How do you cover a protein surface where hydrophobic side chains, exposed backbone and long, positively charged residues lie side by side? That is the problem at this site on aminoglycoside 6'-N-acetyltransferase, a bacterial antibiotic resistance enzyme.

The target sequence: MELTGDRVLLRPTADGDAEILDRVVREPEVAAWWSPPPTGYQDKLAIVFDGEVIGAIQYGEETDPQFRRAGIDIFLTTRLRGRGLGADAVRTLARWLVRERGHHRLTIDPAAANTSAIRCYGKVGFKPVGVMRAYWHNAHSGAWEDGLLMDLLAHELT

The starting minibinder: MIYQFEYKGYTLFISSDDPDFLFVMNKDGSAELITKEELSKEGEGKELLEKIQEEIKKGNTSLSNEKLAKLVEELVEVIEKILSQ

The predicted pose of the binder on its target:
């Protein structure tokens, strides 16, 4: 499965991607919100820009008909920040989740302190729902920290 | 930290850590990420946001605080002008 955005390509991670993604996730401003996943990157899509792997994106699905939704998680190199690539990646996956997987509602849950990510998701069309207190454990601070729940309805996606 | 303030049907999401962050939701469910450029062009919007953040850092995080309530009211007036354009 490959998904083509305006500027990025999303593809399944390949064997050589893990070393690149480990370097990206250890960048200080990425590491503030992400730890290297203990199970690797096999469940994620590589974000590719100009032939270079620049980050990873993943989705999770709740398929119970009563509570159906899909959630998105992403990290991206800070070297290319401010160019709309994160928004393009999220929008690309969001479109596929709506159009091909049939989801009516998508969620994303950045750390509340990560206003750069929140801005990125706002540009895609995600709206704030509310602060989730003590939502995630930050290994750097040793504390449970807040998240911001955001959501997007299928008809709001452009 | 993000702080929420409700006033005149708007919900404002303001960061104590990012001086340029303002996300606004109204009762109809529409939401706008207000840029620092937009705030700077309309009245004293950027200064109002900074003053609100200063009050938050002092621990004044409730609209029962009269100074904070006045600042939020004035910022909502700026937001209304921005959104009407």
């Amino acid at each position: 499965m490959e998904l083509t955005g305006d500027r990025v390509l999303l593809r399944p991670t390949a064997d050589g991607d893990a070393e690149i993604l480990d370097r990206v996730v250890r960048e200080p401003e990425v590491a503030a919100w992400w730890s290297p996943p203990p199970t690797g990157y096999q469940d994620k899509l590589a974000i590719v820009f100009d032939g270079e792997v620049i980050g990873a994106i993943q989705y999770g699905e709740e398929t119970d008909p009563q509570f159906r939704r899909a959630g998105i998680d992403i990290f991206l190199t800070t070297r290319l920040r401010g160019r709309g690539l994160g928004a393009d990646a999220v929008r690309t996956l969001a479109r596929w989740l709506v159009r091909e997987r049939g989801h009516h509602r998508l969620t994303i849950d950045p750390a509340a302190a990560n206003t750069s990510a929140i801005r990125c998701y706002g540009k895609v069309g995600f709206k704030p729902v509310g602060v989730m207190r003590a939502y995630w454990h930050n290994a750097h601070s040793g504390a449970w920290e807040d998240g911001l729940l955001m959501d997007l309805l299928a008809h709001e996606l452009t | 930290m993000i702080y929420q303030f409700e006033y005149k049907g708007y919900t404002l999401f303001i960061s104590s850590d990012d001086p340029d962050f303002l996300f606004v939701m109204n009762k109809d469910g529409s939401a706008e990420l207000i840029t620092k450029e937009e705030l700077s062009k309309e009245g004293e919007g950027k200064e109002l946001l900074e003053k609100i953040q200063e009050e938050i850092k002092k621990g004044n995080t409730s609209l029962s605080n009269e100074k904070l309530a006045k600042l939020v009211e004035e910022l909502v007036e700026v937001i209304e002008k921005i959104l009407s354009q």

The effect of each sequence change is inferred from a predicted interface, so structures and outcomes alike are computed, not measured.

The binder has 85 residues, and every residue numbered above 100 here belongs to the target. In the starting model, a four-stranded binder sheet lies against a target helix and the neighbouring strands, presenting Ile2, Phe13, Phe21, Phe23, Met25, Ala31 and Leu33. Each mutant is made from, and compared with, the best design so far, which I call the parent.

The first mutant has valine in place of Leu33, which rests against the target's Arg119 from strand 4, and aspartate in place of Ser62, a loop residue with no stable target contact. Adding these should make predicted binding far weaker. No reliable complex emerges. Valine may be too short to reach the arginine, though the two substitutions are not separated.

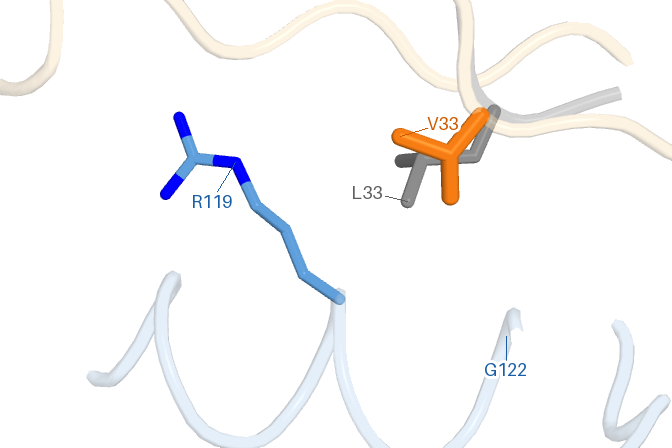
Valine (orange) in place of Leu33 (gray), with the target's Arg119 and Gly122 in blue. Throughout, dashed lines are the polar contacts of just the one model drawn; only those that persist from model to model count as bonds in the text.

Next is serine in place of Phe21, a strand 3 residue lying against Thr115, Ile118 and Arg119 on the target helix. Computed binding strength seems far lower than for the parent. The binder no longer docks convincingly, probably because a small polar side chain cannot replace the nonpolar surface that the ring buries.

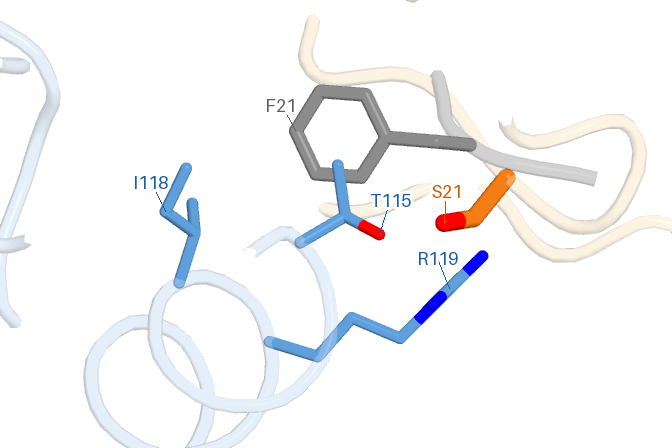
Serine in place of Phe21, overlaid on the parent's pose beside Thr115, Ile118 and Arg119.

Now take asparagine in place of Gly9, in a loop off the interface, with tryptophan in place of Phe23, which reaches from strand 3 to Ile118, Gly122, Pro128 and Met150. This mutant is predicted to keep roughly the parent's affinity, and is not carried forward. Trp23 lies against Lys127 and Pro128, some Thr115 contacts disappear, and Ile2 gains a backbone hydrogen bond with Ala112. The gains and losses plausibly cancel.

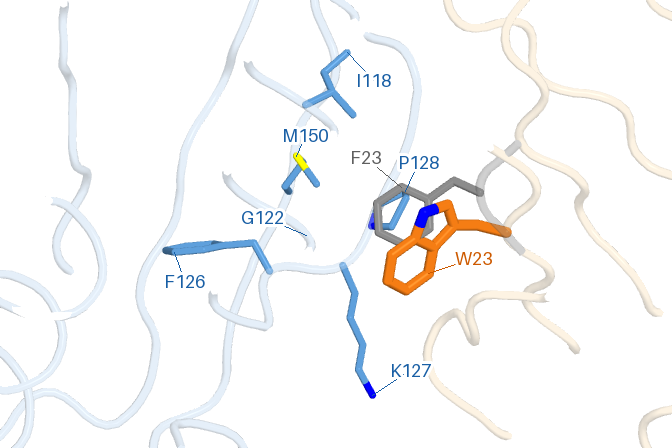
Tryptophan in place of Phe23, among Ile118, Gly122, Lys127, Pro128 and Met150.

Another mutant pairs valine in place of that same Phe23 with glutamine in place of Asp18, a loop residue that hydrogen bonds to Thr115 and forms a salt bridge with Arg119. These should make modelled binding much weaker. There is no dependable pose to inspect, and losing either the ring or the charge could be responsible.

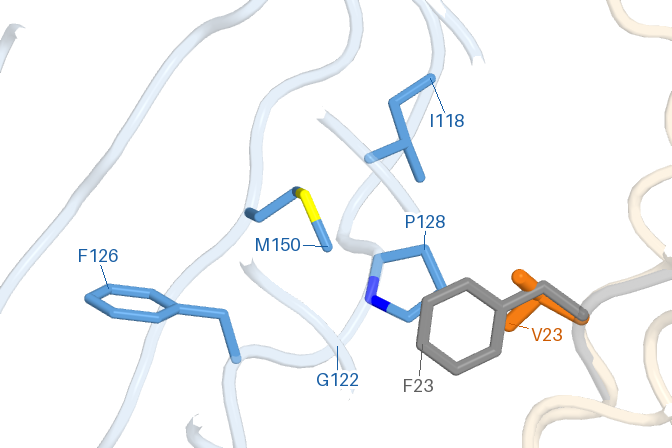
Valine in place of Phe23, overlaid on the parent's pose near Ile118, Gly122, Pro128 and Met150.

Consider glutamate in place of Ser30, which only grazes Lys127 from strand 4. Predicted binding strength seems level with the parent, which stays. Glutamate also just brushes the lysine, so a nearby opposite charge apparently does not guarantee a salt bridge.

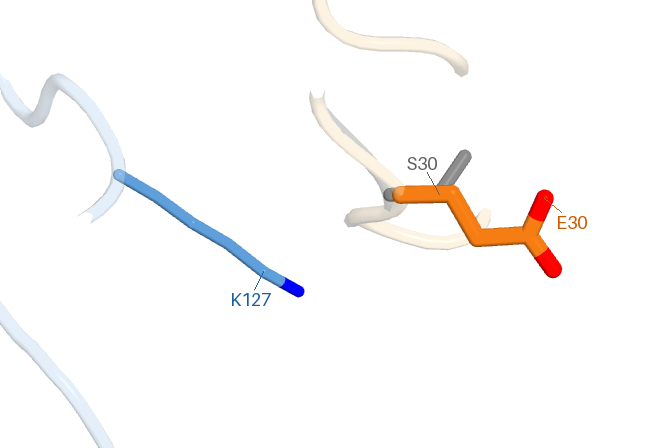
Glutamate in place of Ser30, beside Lys127.

Then comes phenylalanine in place of Ile2, which touches Ala112 and Val131 from strand 1, with glutamate in place of Leu33, the neighbour of Arg119. The mutant is expected to lose much of its affinity. Its placement on the target is uncertain. The ring may crowd strand 1, or glutamate may cover the arginine's hydrocarbon stem less well than leucine does.

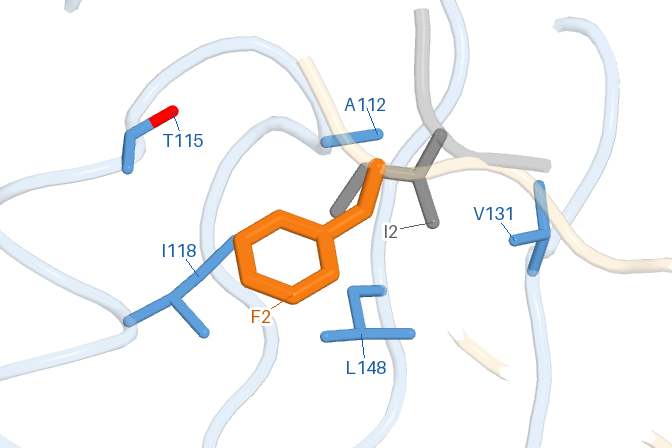
Phenylalanine in place of Ile2, near Ala112, Ile118, Val131 and Leu148.

What about phenylalanine in place of Glu32, a strand 4 residue with no persistent target contact? Adding it should make predicted binding tighter, and this mutant becomes the parent. Phe32 makes no persistent contact either, so the interface does not explain the gain.

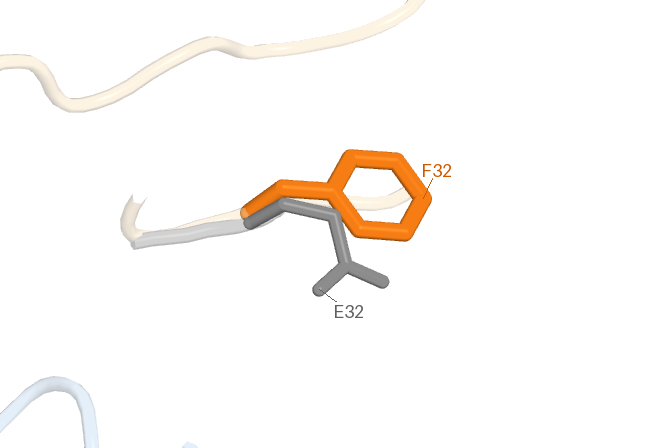
Phenylalanine in place of Glu32, with no target residue close enough to draw.

On that background go alanine in place of Ser15, which skims Thr115 from strand 2, and methionine in place of Leu33, still against Arg119. Modelled binding strength seems lower than for the parent, so the pair is dropped. Ala15 only skims Thr115 too, while Met33 spreads over Arg119, Gly122 and Lys123. Phe23 loses Met150, however, which may cost more than the added contacts return.

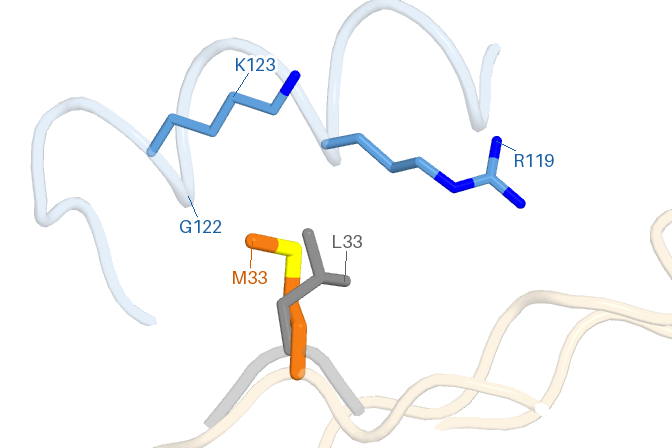
Methionine in place of Leu33, beside Arg119, Gly122 and Lys123.

A triple mutant carries aspartate in place of Ser15, proline in place of Ser30 and glutamate in place of Thr35. The serines lightly touch Thr115 and Lys127 respectively, and Thr35, on strand 4, has no regular partner. It is predicted to lose a great deal of affinity, and yields no trustworthy pose. Proline is a suspect because it removes a backbone hydrogen bond donor within a strand, but either new charge could contribute.

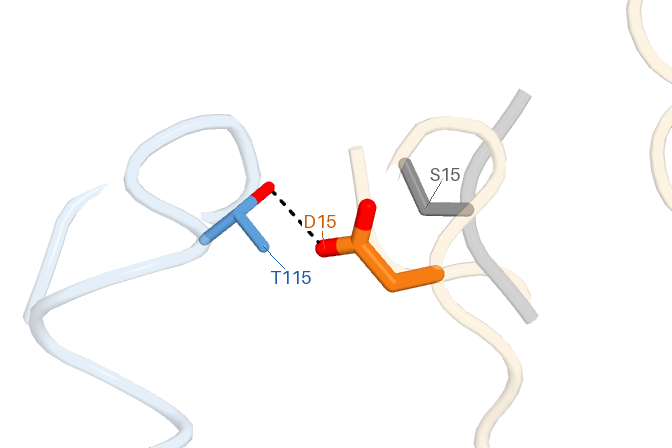
Aspartate in place of Ser15, next to Thr115.

Another triple has arginine in place of Met25, which meets Pro128 from strand 3, glutamate in place of Ser30, at the fringe of Lys127, and methionine in place of Leu33, against Arg119. Together they should make computed binding tighter, and all three enter the parent.

Arg25 hydrogen bonds to the backbone of Pro128, and Met33 again spans Arg119, Gly122 and Lys123. Met1 settles against Ala112 and Ala113, Ile2 trades its packing against Ala112 and Val131 for a backbone hydrogen bond with Ala112, and Asp18 loses its bond to Thr115. Arg25 is a tempting explanation, since Glu30 alone was neutral and Met33 appeared in an unfavorable pair, but it is never tested alone.

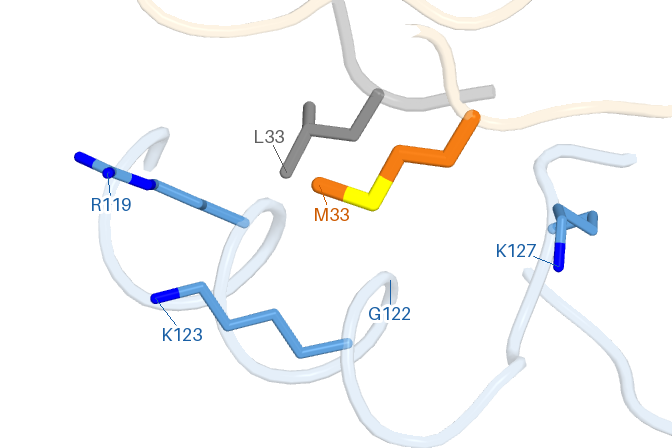
Methionine in place of Leu33, with Arg119, Gly122, Lys123 and Lys127.

The following mutant has histidine in place of Ile2, histidine in place of Asp17 and isoleucine in place of Arg25. In the parent, Ile2 bonds to Ala112 and touches Ile118 and Leu148, loop residue Asp17 hydrogen bonds to Thr115, and Arg25 bonds to Pro128. Predicted binding strength seems far below the parent's. No clear docking survives, perhaps because three separate attachment points change at once.

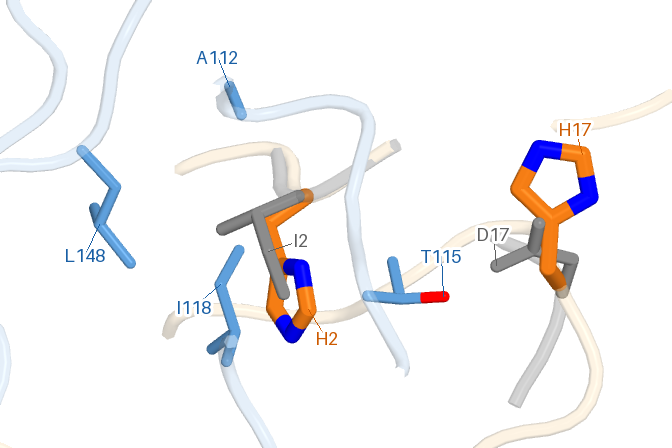
Histidines in place of Ile2 and Asp17, overlaid on the parent's pose near Ala112, Thr115, Ile118 and Leu148.

Aspartate in place of Glu6 shortens a strand 1 side chain that does not engage the target. This mutant is expected to keep about the same affinity, and the parent stands. Asp6 stays off the interface too. Asp17 loses its hydrogen bond to Thr115, which suggests that this bond is dispensable.

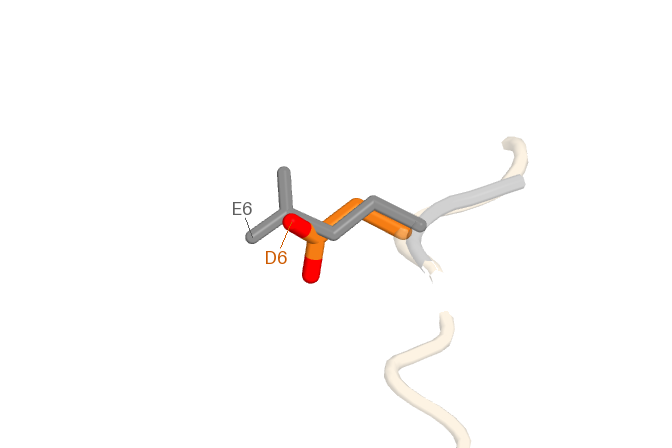
Aspartate in place of Glu6, with no target residue in drawing range.

Alanine in place of Ser15, at the edge of Thr115, now returns with leucine in place of Lys46, a helix 2 residue without a stable target contact. Adding them should make modelled binding tighter, and both are carried forward. This time Ala15 sits against Thr115, where its methyl group may suit the threonine's own. The earlier Ala15 mutant lacked this packing, so the background may matter, though an indirect effect of Leu46 is also possible.

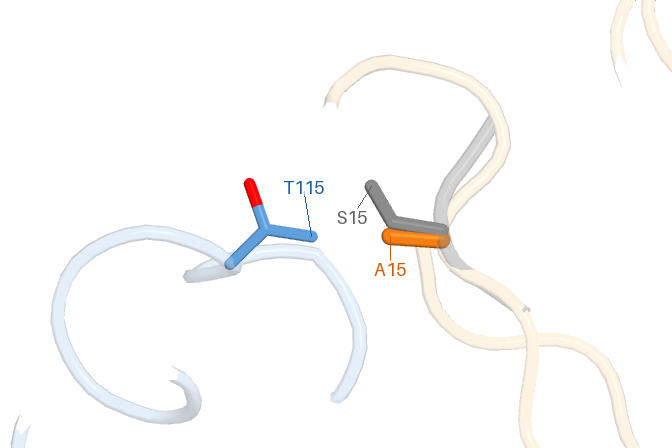
Alanine in place of Ser15, beside Thr115.

Next come leucine in place of Ile2, histidine in place of Gln4 and leucine in place of Phe21. Ile2 contacts Ala112, Ile118 and Leu148, Gln4 hydrogen bonds from strand 1 to the Val131 backbone, and Phe21 covers Ile118 and Arg119. Computed binding strength seems far lower than for the parent. Both leucines keep the old partners, but His4 merely brushes Val131, Phe13 loses Gly130 and Met33 loses Lys123. The missing hydrogen bond or looser packing could explain it, since touching the same residues need not mean fitting them equally well.

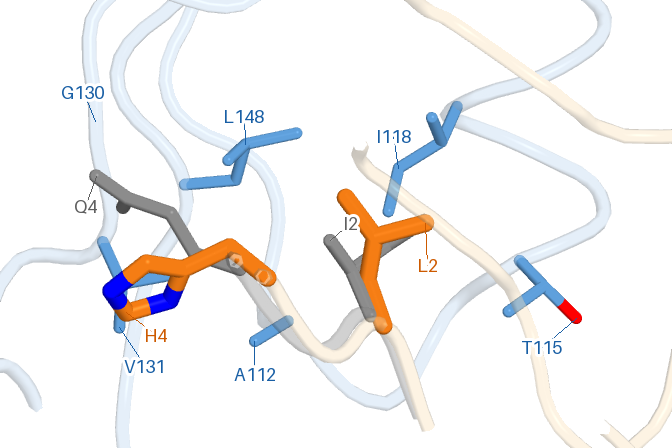
Leucine in place of Ile2 and histidine in place of Gln4, near Ala112, Ile118, Val131 and Leu148.

Another combination is tyrosine in place of Gln4, aspartate in place of Phe21 and methionine in place of Phe23. The first two have the contacts just described, and Phe23 nestles among Ile118, Gly122, Lys127, Pro128 and Met150. The mutant is predicted to lose affinity heavily, with no credible bound arrangement. Removing both rings and putting a charge beside Ile118 probably spoils the hydrophobic centre, though Tyr4 may share the blame.

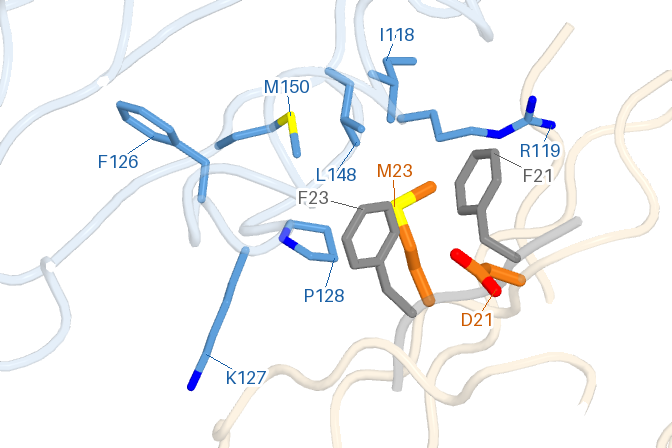
Methionine in place of Phe23 and aspartate in place of Phe21, near Ile118, Arg119, Pro128 and Met150.

Glutamine in place of Ala31 changes a strand 4 residue that lies against Lys127. Adding it should make predicted binding weaker. Gln31 still meets Lys127, and Arg25 gains a hydrogen bond to the Val129 backbone, but Gln4 loses its bond to Val131. The larger side chain may nudge the sheet out of position.

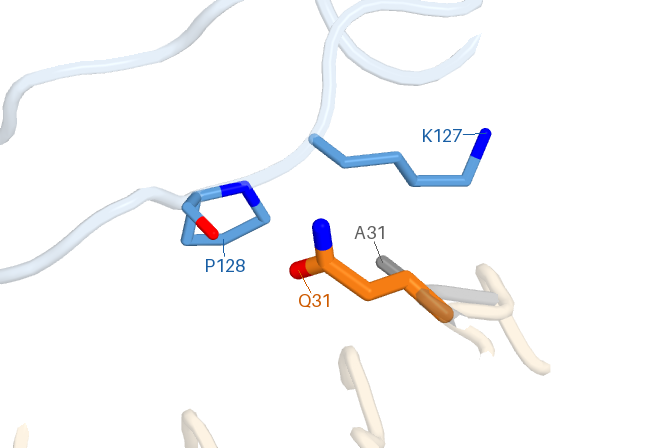
Glutamine in place of Ala31, beside Lys127 and Pro128.

Tyrosine in place of Phe23 adds a hydroxyl to the ring lodged between the target helix, Pro128 and Met150. Modelled binding strength seems lower than for the parent. Tyr23 retains only Pro128, Ala15 leaves Thr115, and Phe21 and Met33 both leave Arg119. A new salt bridge from Arg25 to Asp151 and a contact from Phe13 to Val129 do not compensate. The hydroxyl is probably too bulky or too polar for this recess.

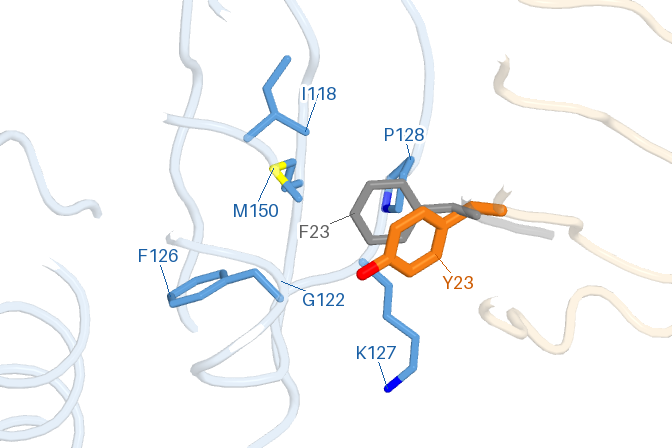
Tyrosine in place of Phe23, among Ile118, Gly122, Lys127, Pro128 and Met150.

Threonine in place of Ser62 alters a loop with no lasting target contact. The mutant is expected to keep about the parent's affinity and is not adopted. Thr62 also stays off the interface, which likely explains the indifference.

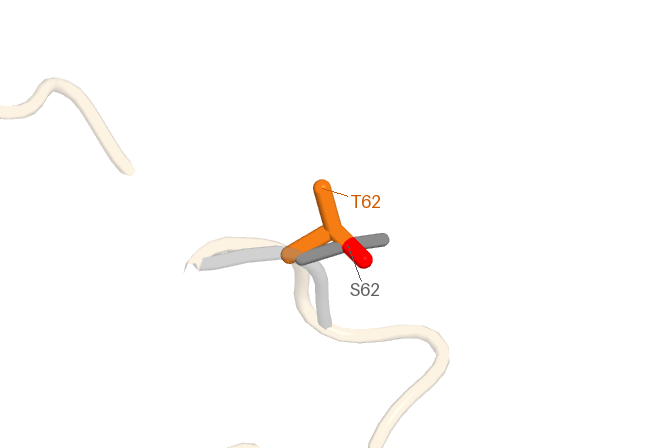
Threonine in place of Ser62, with no target residue near enough to show.

The best design overall is therefore the parent carrying Ala15, Arg25, Glu30, Phe32, Met33 and Leu46. It is predicted to bind far better than the starting design, and its interface is modelled with confidence.

Its sequence: MIYQFEYKGYTLFIASDDPDFLFVRNKDGEAFMITKEELSKEGEGLELLEKIQEEIKKGNTSLSNEKLAKLVEELVEVIEKILSQ

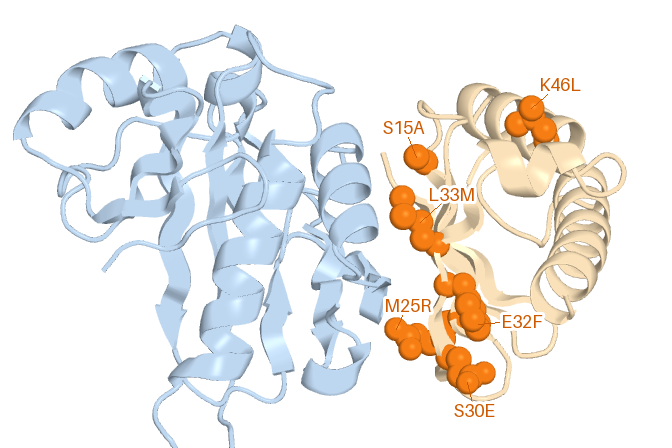
The whole final complex, with the target pale blue, the binder pale orange and the side chains that differ from the start as orange spheres.

So what does this target want? The predictions favor a sheet with an aromatic centre: Phe21 over Ile118 and Arg119, Phe23 reaching Ile118, Pro128 and Met150, and the untested Phe13 against Pro128, Gly130 and Leu148. Single substitutions support phenylalanine at both 21 and 23. Tryptophan at 23 seems tolerated with rearranged contacts, whereas tyrosine is disfavored.

Around that centre, they favor small side chains at 15 and 31, isoleucine at 2, and a long nonpolar residue at 33 along Arg119. At the rim, Gln4, Arg25 and the main chain of Ile2 hydrogen bond to target backbone, while Asp18 and Asp20 pair with Arg119. Most of these preferences rest on combined substitutions or modelled contacts, so they are less certain. Phe32 is worth keeping even though its benefit is unexplained.

The predictions argue against small or polar replacements for the central rings and against extra bulk at 31. More tentatively, avoid rings at 2 and 4, valine or glutamate at 33, and proline within strand 4.